Recognition of a HicB-like antitoxin by an antibody Fv

The target was a bacterial protein containing a HicB-like antitoxin domain. Its site comprised one face of a helix, the neighbouring strands and the C-terminal end of the chain. All structures and outcomes described here came from computed models of the interface, and none was measured experimentally.

Target sequence: MLKNLDRVKVVLKNGEDGYILAECPSIPGCRSQGKTRAEAITNIREAAELCLDVRRGEGWPLFEEPHTPIDPRADVIELEL

Starting Fv, numbered sequentially along each chain: VH: EVQLVQSGAEVKKPGESLKISCKGSGYDFITYNIGWVRQMPGKGLEWMGIILPFIDMSRYSPSFQGQVTISADKSITTAYLQWSSLKASDTAMYYCARRNGGGALGYWGQGTLVTVSS VL: DIVMTQTPLSSPVTLGQPASISCRSSQSLLYGEDYNLLSWLQQRPGQPPRLLIYDASDRDSGVPDRFSGSGAGTDFTLKISRVEAEDVGVYYCMQHRRLPRTFGGGTKVEIK

Structure prediction before any mutation:
Amino acid sequence: MLKNLDRVKVVLKNGEDGYILAECPSIPGCRSQGKTRAEAITNIREAAELCLDVRRGEGWPLFEEPHTPIDPRADVIELEL
Amino acid sequence: EVQLVQSGAEVKKPGESLKISCKGSGYDFITYNIGWVRQMPGKGLEWMGIILPFIDMSRYSPSFQGQVTISADKSITTAYLQWSSLKASDTAMYYCARRNGGGALGYWGQGTLVTVSS
Amino acid sequence: DIVMTQTPLSSPVTLGQPASISCRSSQSLLYGEDYNLLSWLQQRPGQPPRLLIYDASDRDSGVPDRFSGSGAGTDFTLKISRVEAEDVGVYYCMQHRRLPRTFGGGTKVEIK
Repeated sequence: MLKNLDRVKVVLKNGEDGYILAECPSIPGCRSQGKTRAEAITNIREAAELCLDVRRGEGWPLFEEPHTPIDPRADVIELEL
Repeated sequence: EVQLVQSGAEVKKPGESLKISCKGSGYDFITYNIGWVRQMPGKGLEWMGIILPFIDMSRYSPSFQGQVTISADKSITTAYLQWSSLKASDTAMYYCARRNGGGALGYWGQGTLVTVSS
Repeated sequence: DIVMTQTPLSSPVTLGQPASISCRSSQSLLYGEDYNLLSWLQQRPGQPPRLLIYDASDRDSGVPDRFSGSGAGTDFTLKISRVEAEDVGVYYCMQHRRLPRTFGGGTKVEIK
């Protein structure tokens, strides 16, 4: 079976030089950036696809508990994969 | 202007190694991923794999896993496609490509012809 | 893997007449409510591929409006309303809904 979950949480924040940083806390190492919020979301979706594909191929758990709790004031979205 | 400029044509013998390059310019290199596409003579397009420079991660189509290495050098904004031991069946045109803002492959290198004489 | 099937394999067309190319995917390419993650590429003889249409129906910058894309889900069409000499080449559909990304087998458009 089985395709992954439909959705993951993405945390967005302002980075250096005006870039928007994006990461998926439940997917270790899944990070990206973009010049705009929309680009960062598009880029993190591709990063998430690829990170999950690697994890699936290695037989690792697809998701892990975030090491650090998500700041309740953070810019967080749910992203369809 | 976004540009992808690939290294020149190669003529090799079976068993030799090869590393071809794709230099990106006109954009922030680490922000966008680079994919590689093979086209065998007279054949269609095949997606080989992709590198994510921001997290230094490569992913391969199952058909190419273990056959090639995709890498990048961020300091010179260059992606690479590499064989440790070429086969005659590796004779093809190889393209690098970058997606547009919506995920479609909007930017293409000029291609690198690799000829492996048997 | 998502299999992309293109028809016809070859489309000889009289100059100035329309051409129509079909692409069918083995799985739905729908993302969210409205996006179909399907693109069309043109490869003129001796040239690298060029993006024509993304998201099934949106023309890329600089693409003439005689090129149009339509369809949804698993069935997609590229139309050229009036074929010009410069339109000779091979046309590919490509999906980016799932990994690995996959291409259709290509359709050769030529002037008869």

In the starting model, CDR-H2 covered target A47, L50, C51 and V54 on the helix and R31 to Q33 on a strand. CDR-H1 met target Y19, Q33, E39, N43 and E46, the last two shared with CDR-H3. VL reached from the helix to target E80 and L81. Each candidate was compared with the parent sequence, meaning the best design at that point.

Versus the parent sequence, VH D28S+G102A was predicted to bind better. VH D28 had hydrogen-bonded to target Y19 and Q33, whereas serine simply rested against Y19. In CDR-H3, alanine brushed target T42, where glycine had made no lasting contact. Removing a charge or stiffening the loop may have helped, but neither change was tested alone. Both were carried forward.

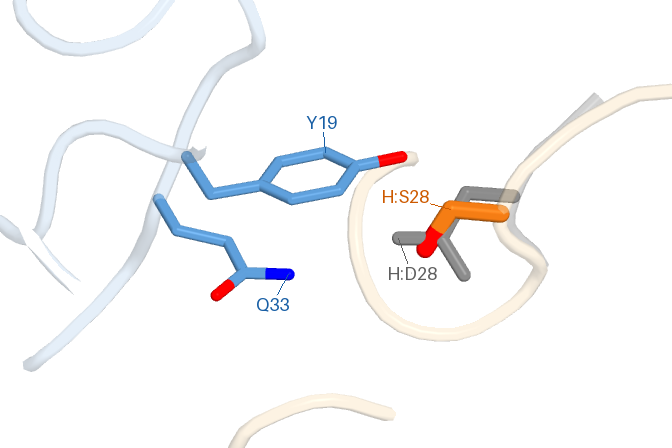
VH D28S beside target Y19 and Q33, with the old side chain gray, the new one orange and target residues blue. Here and below, any dashes link polar atoms that lie close in one sampled model; the text follows the consensus of the predictions, so the two can differ.

In the presence of VH M57K, predicted binding appeared greatly diminished. The CDR-H2 methionine had lain across target L50, C51 and V54. Lysine made no stable contact, and VL L99 also lost target D53. A charged tip probably suited this nonpolar patch poorly, and methionine was retained.

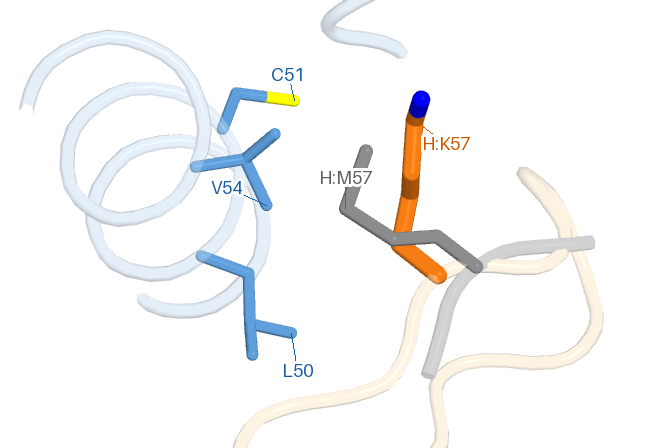
VH M57K beside target L50, C51 and V54.

With VL Y35T, the modelled Fv gripped the target better. Neither tyrosine nor threonine at this CDR-L1 position engaged the target consistently, so the contacts did not explain the gain. The change joined the parent sequence.

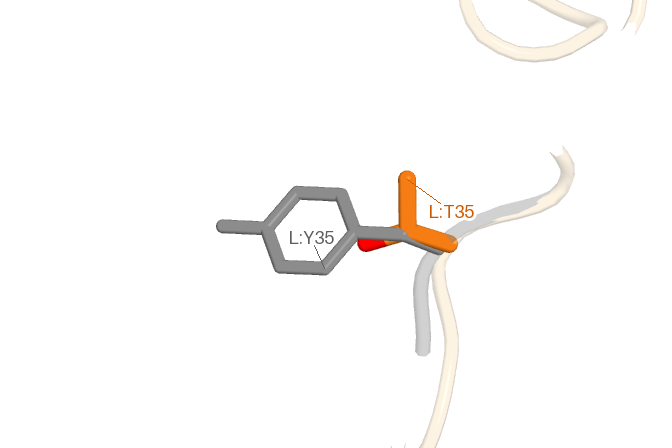
VL Y35T, with no target residue near enough to be drawn.

Upon the change VH F54P, the complex was predicted to form far less readily. The phenyl ring in CDR-H2 had covered target R31, S32 and Q33. Proline did not hold this strand, and neighbouring VH I55 lost target R31 as well. Proline offers less surface and restricts the backbone, either of which could have contributed. The candidate was dropped.

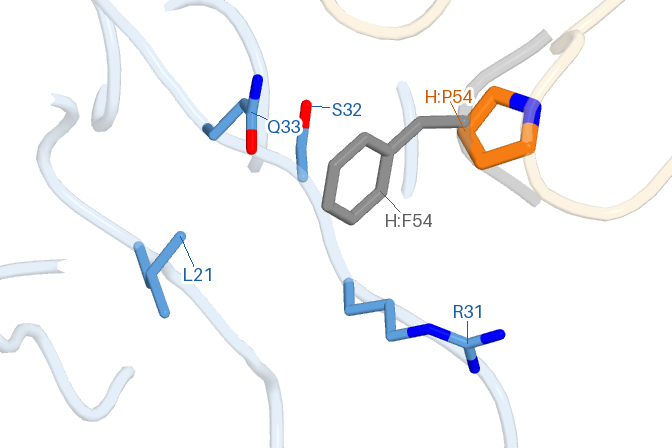
VH F54P beside target L21, R31, S32 and Q33.

There was reason to expect that VH Y32I made binding much weaker. The CDR-H1 tyrosine had both leaned on target E39 and hydrogen-bonded to it, while isoleucine, which has no hydroxyl, only grazed target N43. The hydrogen bond from VH T31 to target Q33 and the contact of VH I55 with target R31 also disappeared, suggesting that the ring helped position nearby residues. Tyrosine stayed.

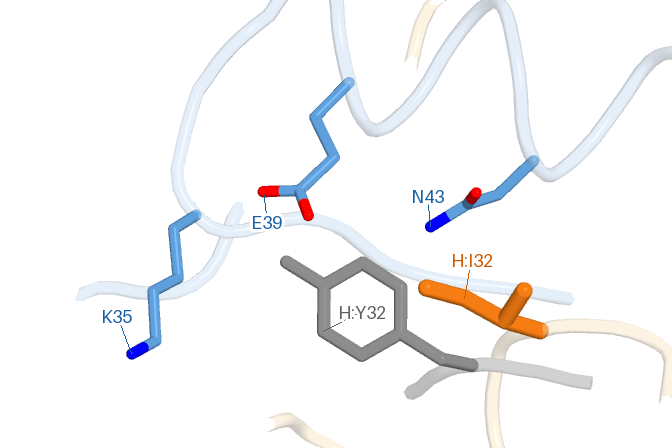
VH Y32I beside target K35, E39 and N43.

Compared with the parent sequence, VH L52I + VL L99Y was predicted to bind worse. Isoleucine preserved the CDR-H2 contacts with target A47 and L50. In CDR-L3, however, tyrosine gave up the leucine's hold on target E49, L50 and D53, and VL R101 lost its salt bridge to target E49. The bulky ring was the likelier cause, although the pairing left this uncertain. Neither change was kept.

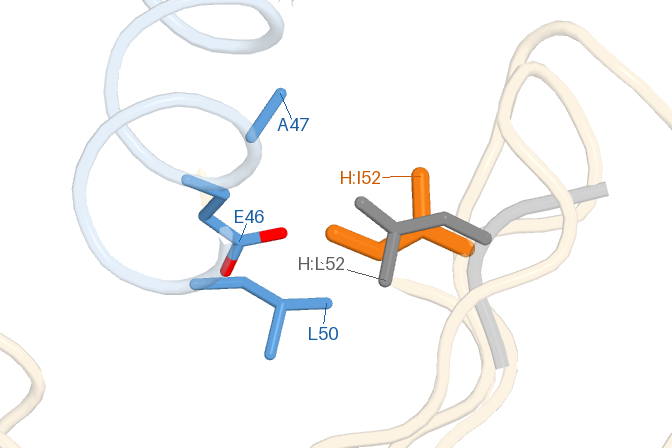
VH L52I beside target E46, A47 and L50.

In the presence of VH I50V, computed binding appeared essentially unaffected. Valine, shorter by one carbon, still reached target L50 from CDR-H2, so a slightly smaller nonpolar side chain seemed sufficient. The parent sequence kept isoleucine.

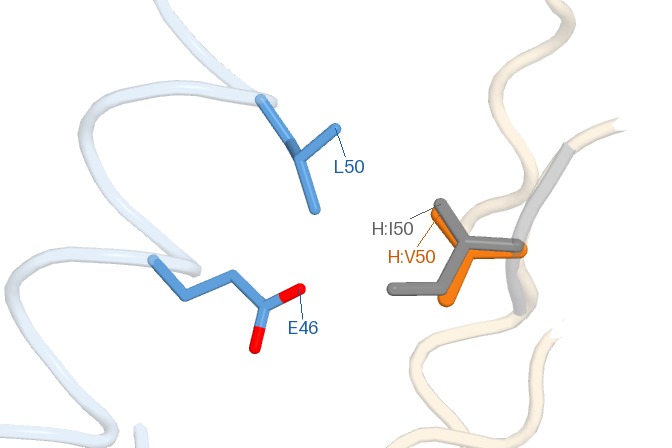
VH I50V beside target E46 and L50.

With VH G101D + VL Y31F, the Fv was predicted to grip the target far worse. The CDR-H3 glycine had skimmed target E39 and T42, and aspartate brought a negative charge close to E39. In CDR-L1, phenylalanine still lay against target R45 and E80 and added L81, but lacked the tyrosine's hydrogen bond to the E80 backbone. Target E80 also lost its bonds to VL G32 and R97. Repulsion, a loosened hold on the C-terminus or both could have been responsible, and the candidate was set aside.

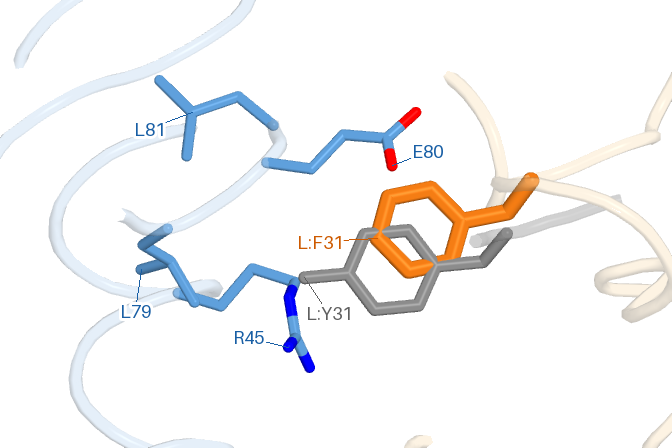
VL Y31F beside target R45, L79, E80 and L81.

Upon the changes VH F54W + VL R98E, the modelled complex formed much less readily. Tryptophan covered target R31, S32 and Q33 as phenylalanine had, but VH T31, L52 and I55 lost contacts with target N43, L50 and R31, respectively. In CDR-L3, arginine had lightly touched target E49 and L81, and glutamate remained at the edge of E49. The larger ring may have displaced its neighbours, and the new acid may have been unwelcome near another. Both changes were discarded.

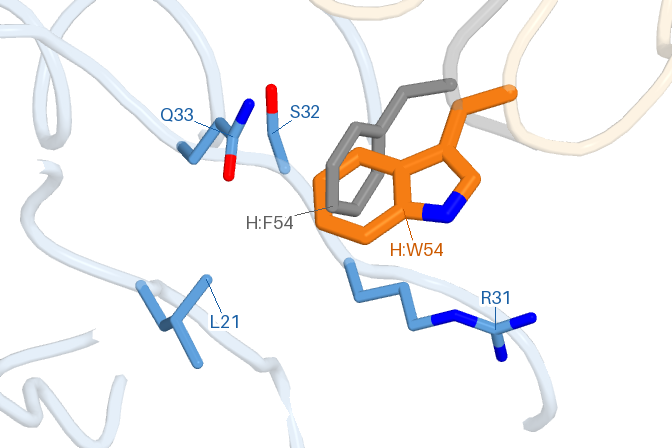
VH F54W beside target L21, R31, S32 and Q33.

There was reason to expect weaker binding from VH S28F. Phenylalanine rested against target Y19 just as serine did, so the contacts offered no clear explanation. The added bulk brought no new partner, and serine remained.

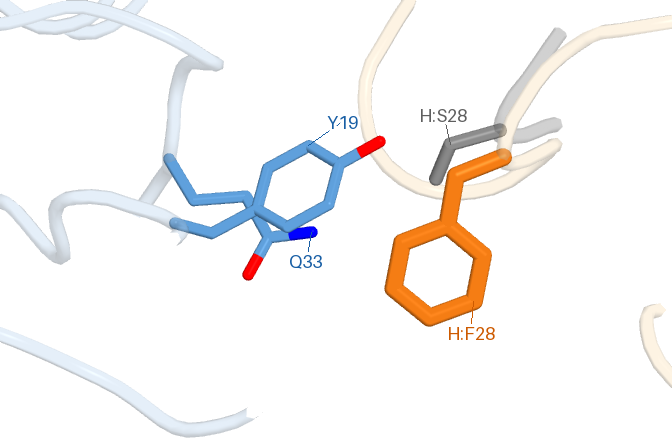
VH S28F beside target Y19 and Q33.

Versus the parent sequence, VH F54N was computed to bind worse. Asparagine made only glancing contact with target R31 and S32 and no longer reached Q33. A small polar amide apparently could not replace the ring's broad nonpolar surface, and the change was not adopted.

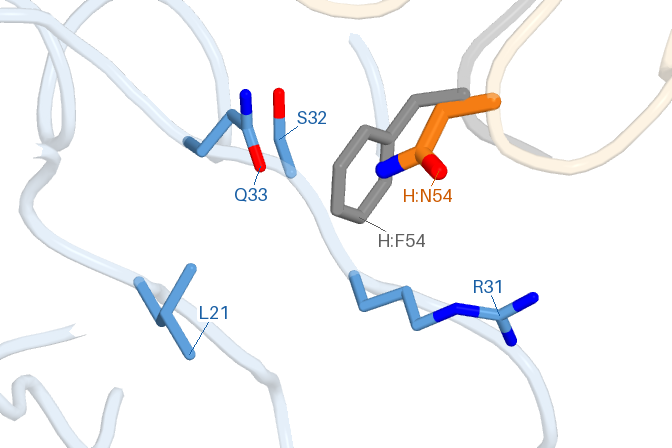
VH F54N beside target L21, R31, S32 and Q33.

In the presence of VH R99T, predicted binding appeared enhanced. The CDR-H3 arginine had formed a hydrogen bond with target N43 and a salt bridge with target E46, whereas threonine scarcely reached E46. Elsewhere, VL R101 came near the like charge of target R45, and VH M57 gained target V54, a contact also seen in several poorer candidates. These shifts did not account for the result. Possibly the long arginine was costly to accommodate when target E46 already had partners in VH N33 and VL R101. The candidate became the parent sequence.

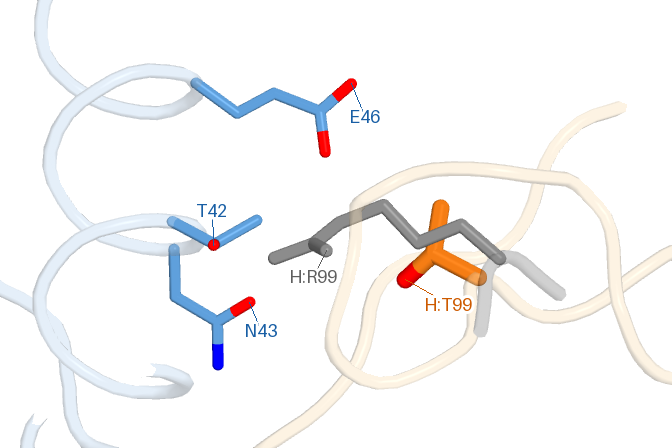
VH R99T beside target T42, N43 and E46.

With VH F54W+R59K, the modelled Fv held the target less well. Lysine preserved the salt bridge to target D53 but not the arginine's contacts with target L50 and V54, and VH I50 also lost L50. Tryptophan again covered the strand while VH I55 lost target R31. That recurrence suggested crowding by the larger ring, although tryptophan was never tested alone. Neither change went forward.

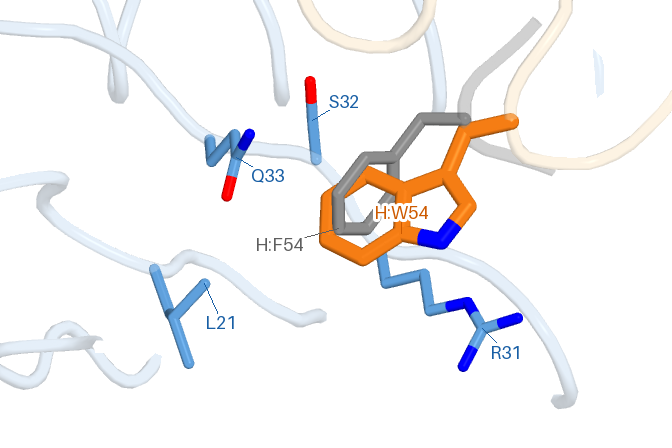
VH F54W with target L21, R31, S32 and Q33 nearby.

Upon the change VH A102S, the complex was predicted to form about as readily. Serine, like alanine, only brushed target T42, and its hydroxyl found no hydrogen-bond partner on the target. Alanine was retained.

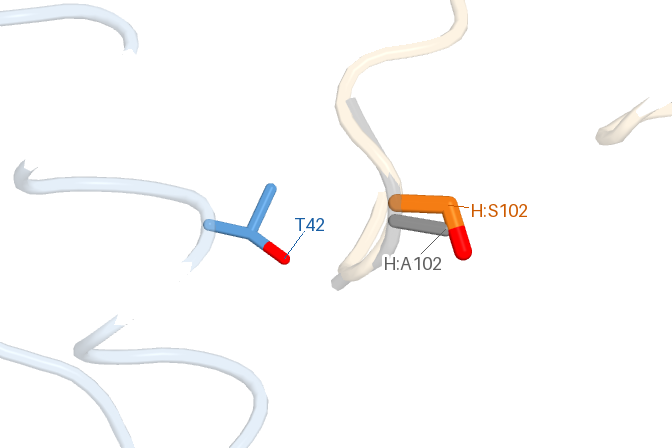
VH A102S beside target T42.

There was reason to expect that VH F54L made binding neither appreciably stronger nor weaker. Leucine kept contact with target R31 and S32 while giving up Q33. Set beside proline and the similarly sized asparagine, this suggested that the position needed a projecting nonpolar side chain, though not necessarily an aromatic one. The parent sequence was unchanged.

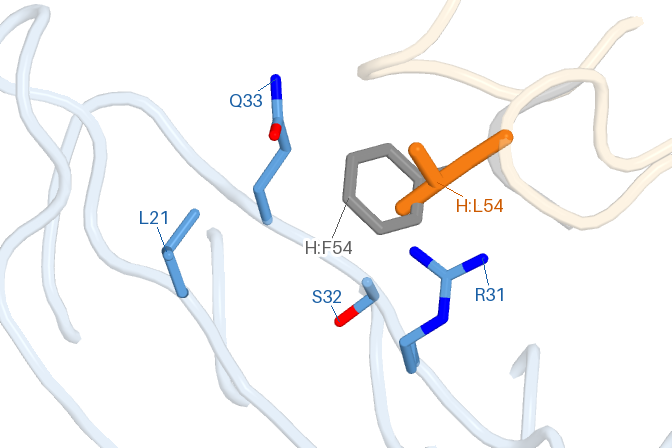
VH F54L beside target L21, R31, S32 and Q33.

Relative to the parent sequence, VL G32S+H96G was predicted to bind worse. Serine preserved the CDR-L1 backbone hydrogen bond to target E80, and glycine in CDR-L3 grazed target R45 as histidine had. Farther away, VH G101 lost its backbone hydrogen bond to target T42, while VH I50 gained contact with target E46. Exchanging glycines may have altered how the loops sat together, but the effect could not be assigned to either change. Both were dropped.

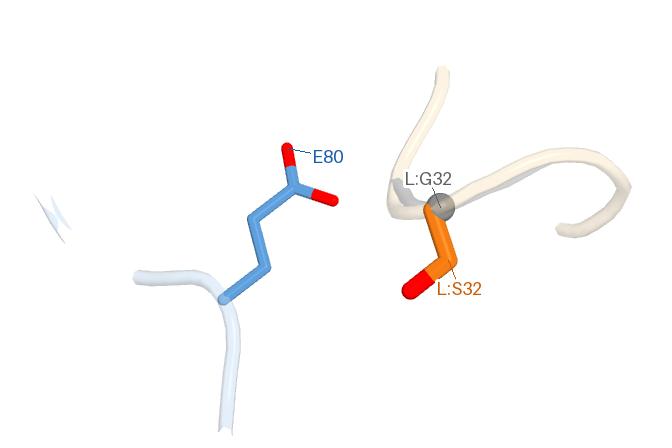
VL G32S beside target E80.

In the presence of VL Y31V, modelled binding appeared largely unaffected. Valine lay against target R45 and E80 without the tyrosine's hydrogen bond to the E80 backbone. VL L99 gained a backbone hydrogen bond to target E49, and VL R97 and R101 no longer sat close to target R45, which may have compensated. The hydroxyl thus seemed dispensable, casting more suspicion on VH G101D in the earlier pairing with VL Y31F. Tyrosine stayed in the parent sequence.

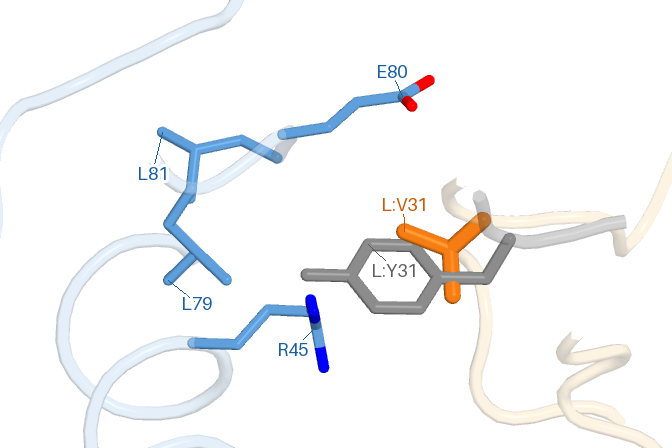
VL Y31V beside target R45, L79, E80 and L81.

With VH R59M, the Fv was predicted to grip the target about the same. Methionine stayed against target L50 and D53 but gave up V54 and the salt bridge to D53. VH G101 also lost its bond to target T42, and VL L99 its contact with target D53. Together with the lysine candidate, this hinted that covering target L50 mattered more than charge, though that comparison was clouded by VH F54W. Arginine was kept.

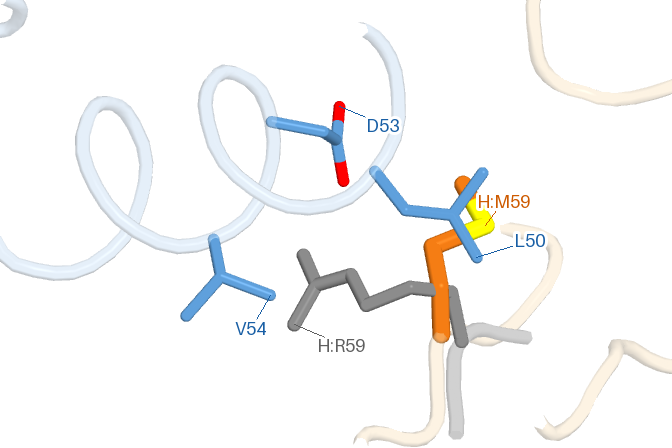
VH R59M beside target L50, D53 and V54.

The best design overall carried VH D28S+R99T+G102A and VL Y35T. It was predicted to bind far better than the starting Fv, and its interface was modelled with confidence.

Final sequence: VH: EVQLVQSGAEVKKPGESLKISCKGSGYSFITYNIGWVRQMPGKGLEWMGIILPFIDMSRYSPSFQGQVTISADKSITTAYLQWSSLKASDTAMYYCARTNGAGALGYWGQGTLVTVSS VL: DIVMTQTPLSSPVTLGQPASISCRSSQSLLYGEDTNLLSWLQQRPGQPPRLLIYDASDRDSGVPDRFSGSGAGTDFTLKISRVEAEDVGVYYCMQHRRLPRTFGGGTKVEIK

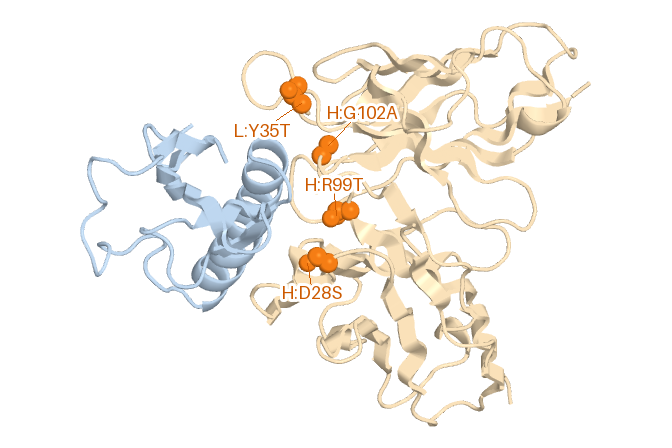
The whole final complex, with the target pale blue, the Fv pale orange and side chains that differ from the start as orange spheres.

The predictions favored nonpolar cover for the target helix around L50, supplied by VH I50, L52 and M57, the stem of VH R59, and VL L99. On the adjacent strand they favored phenylalanine or leucine at VH 54. Polar contacts surrounded this core: VH Y32 with target E39, VH T31 with target Q33 and N43, VL R101 with target E46 and E49, and VL G32 and R97 with target E80. Small side chains were preferred at VH 99 and VL 35, as were serine at VH 28 and alanine at VH 102 taken together. Valine was tolerated at VH 50 or VL 31, and methionine at VH 59.

The predictions disfavored lysine at VH 57, proline or asparagine at VH 54, isoleucine at VH 32 and phenylalanine at VH 28. Less certainly, because the changes came in pairs, they also argued against larger rings at VH 54 and VL 99, and against acidic residues facing target E39 or E49.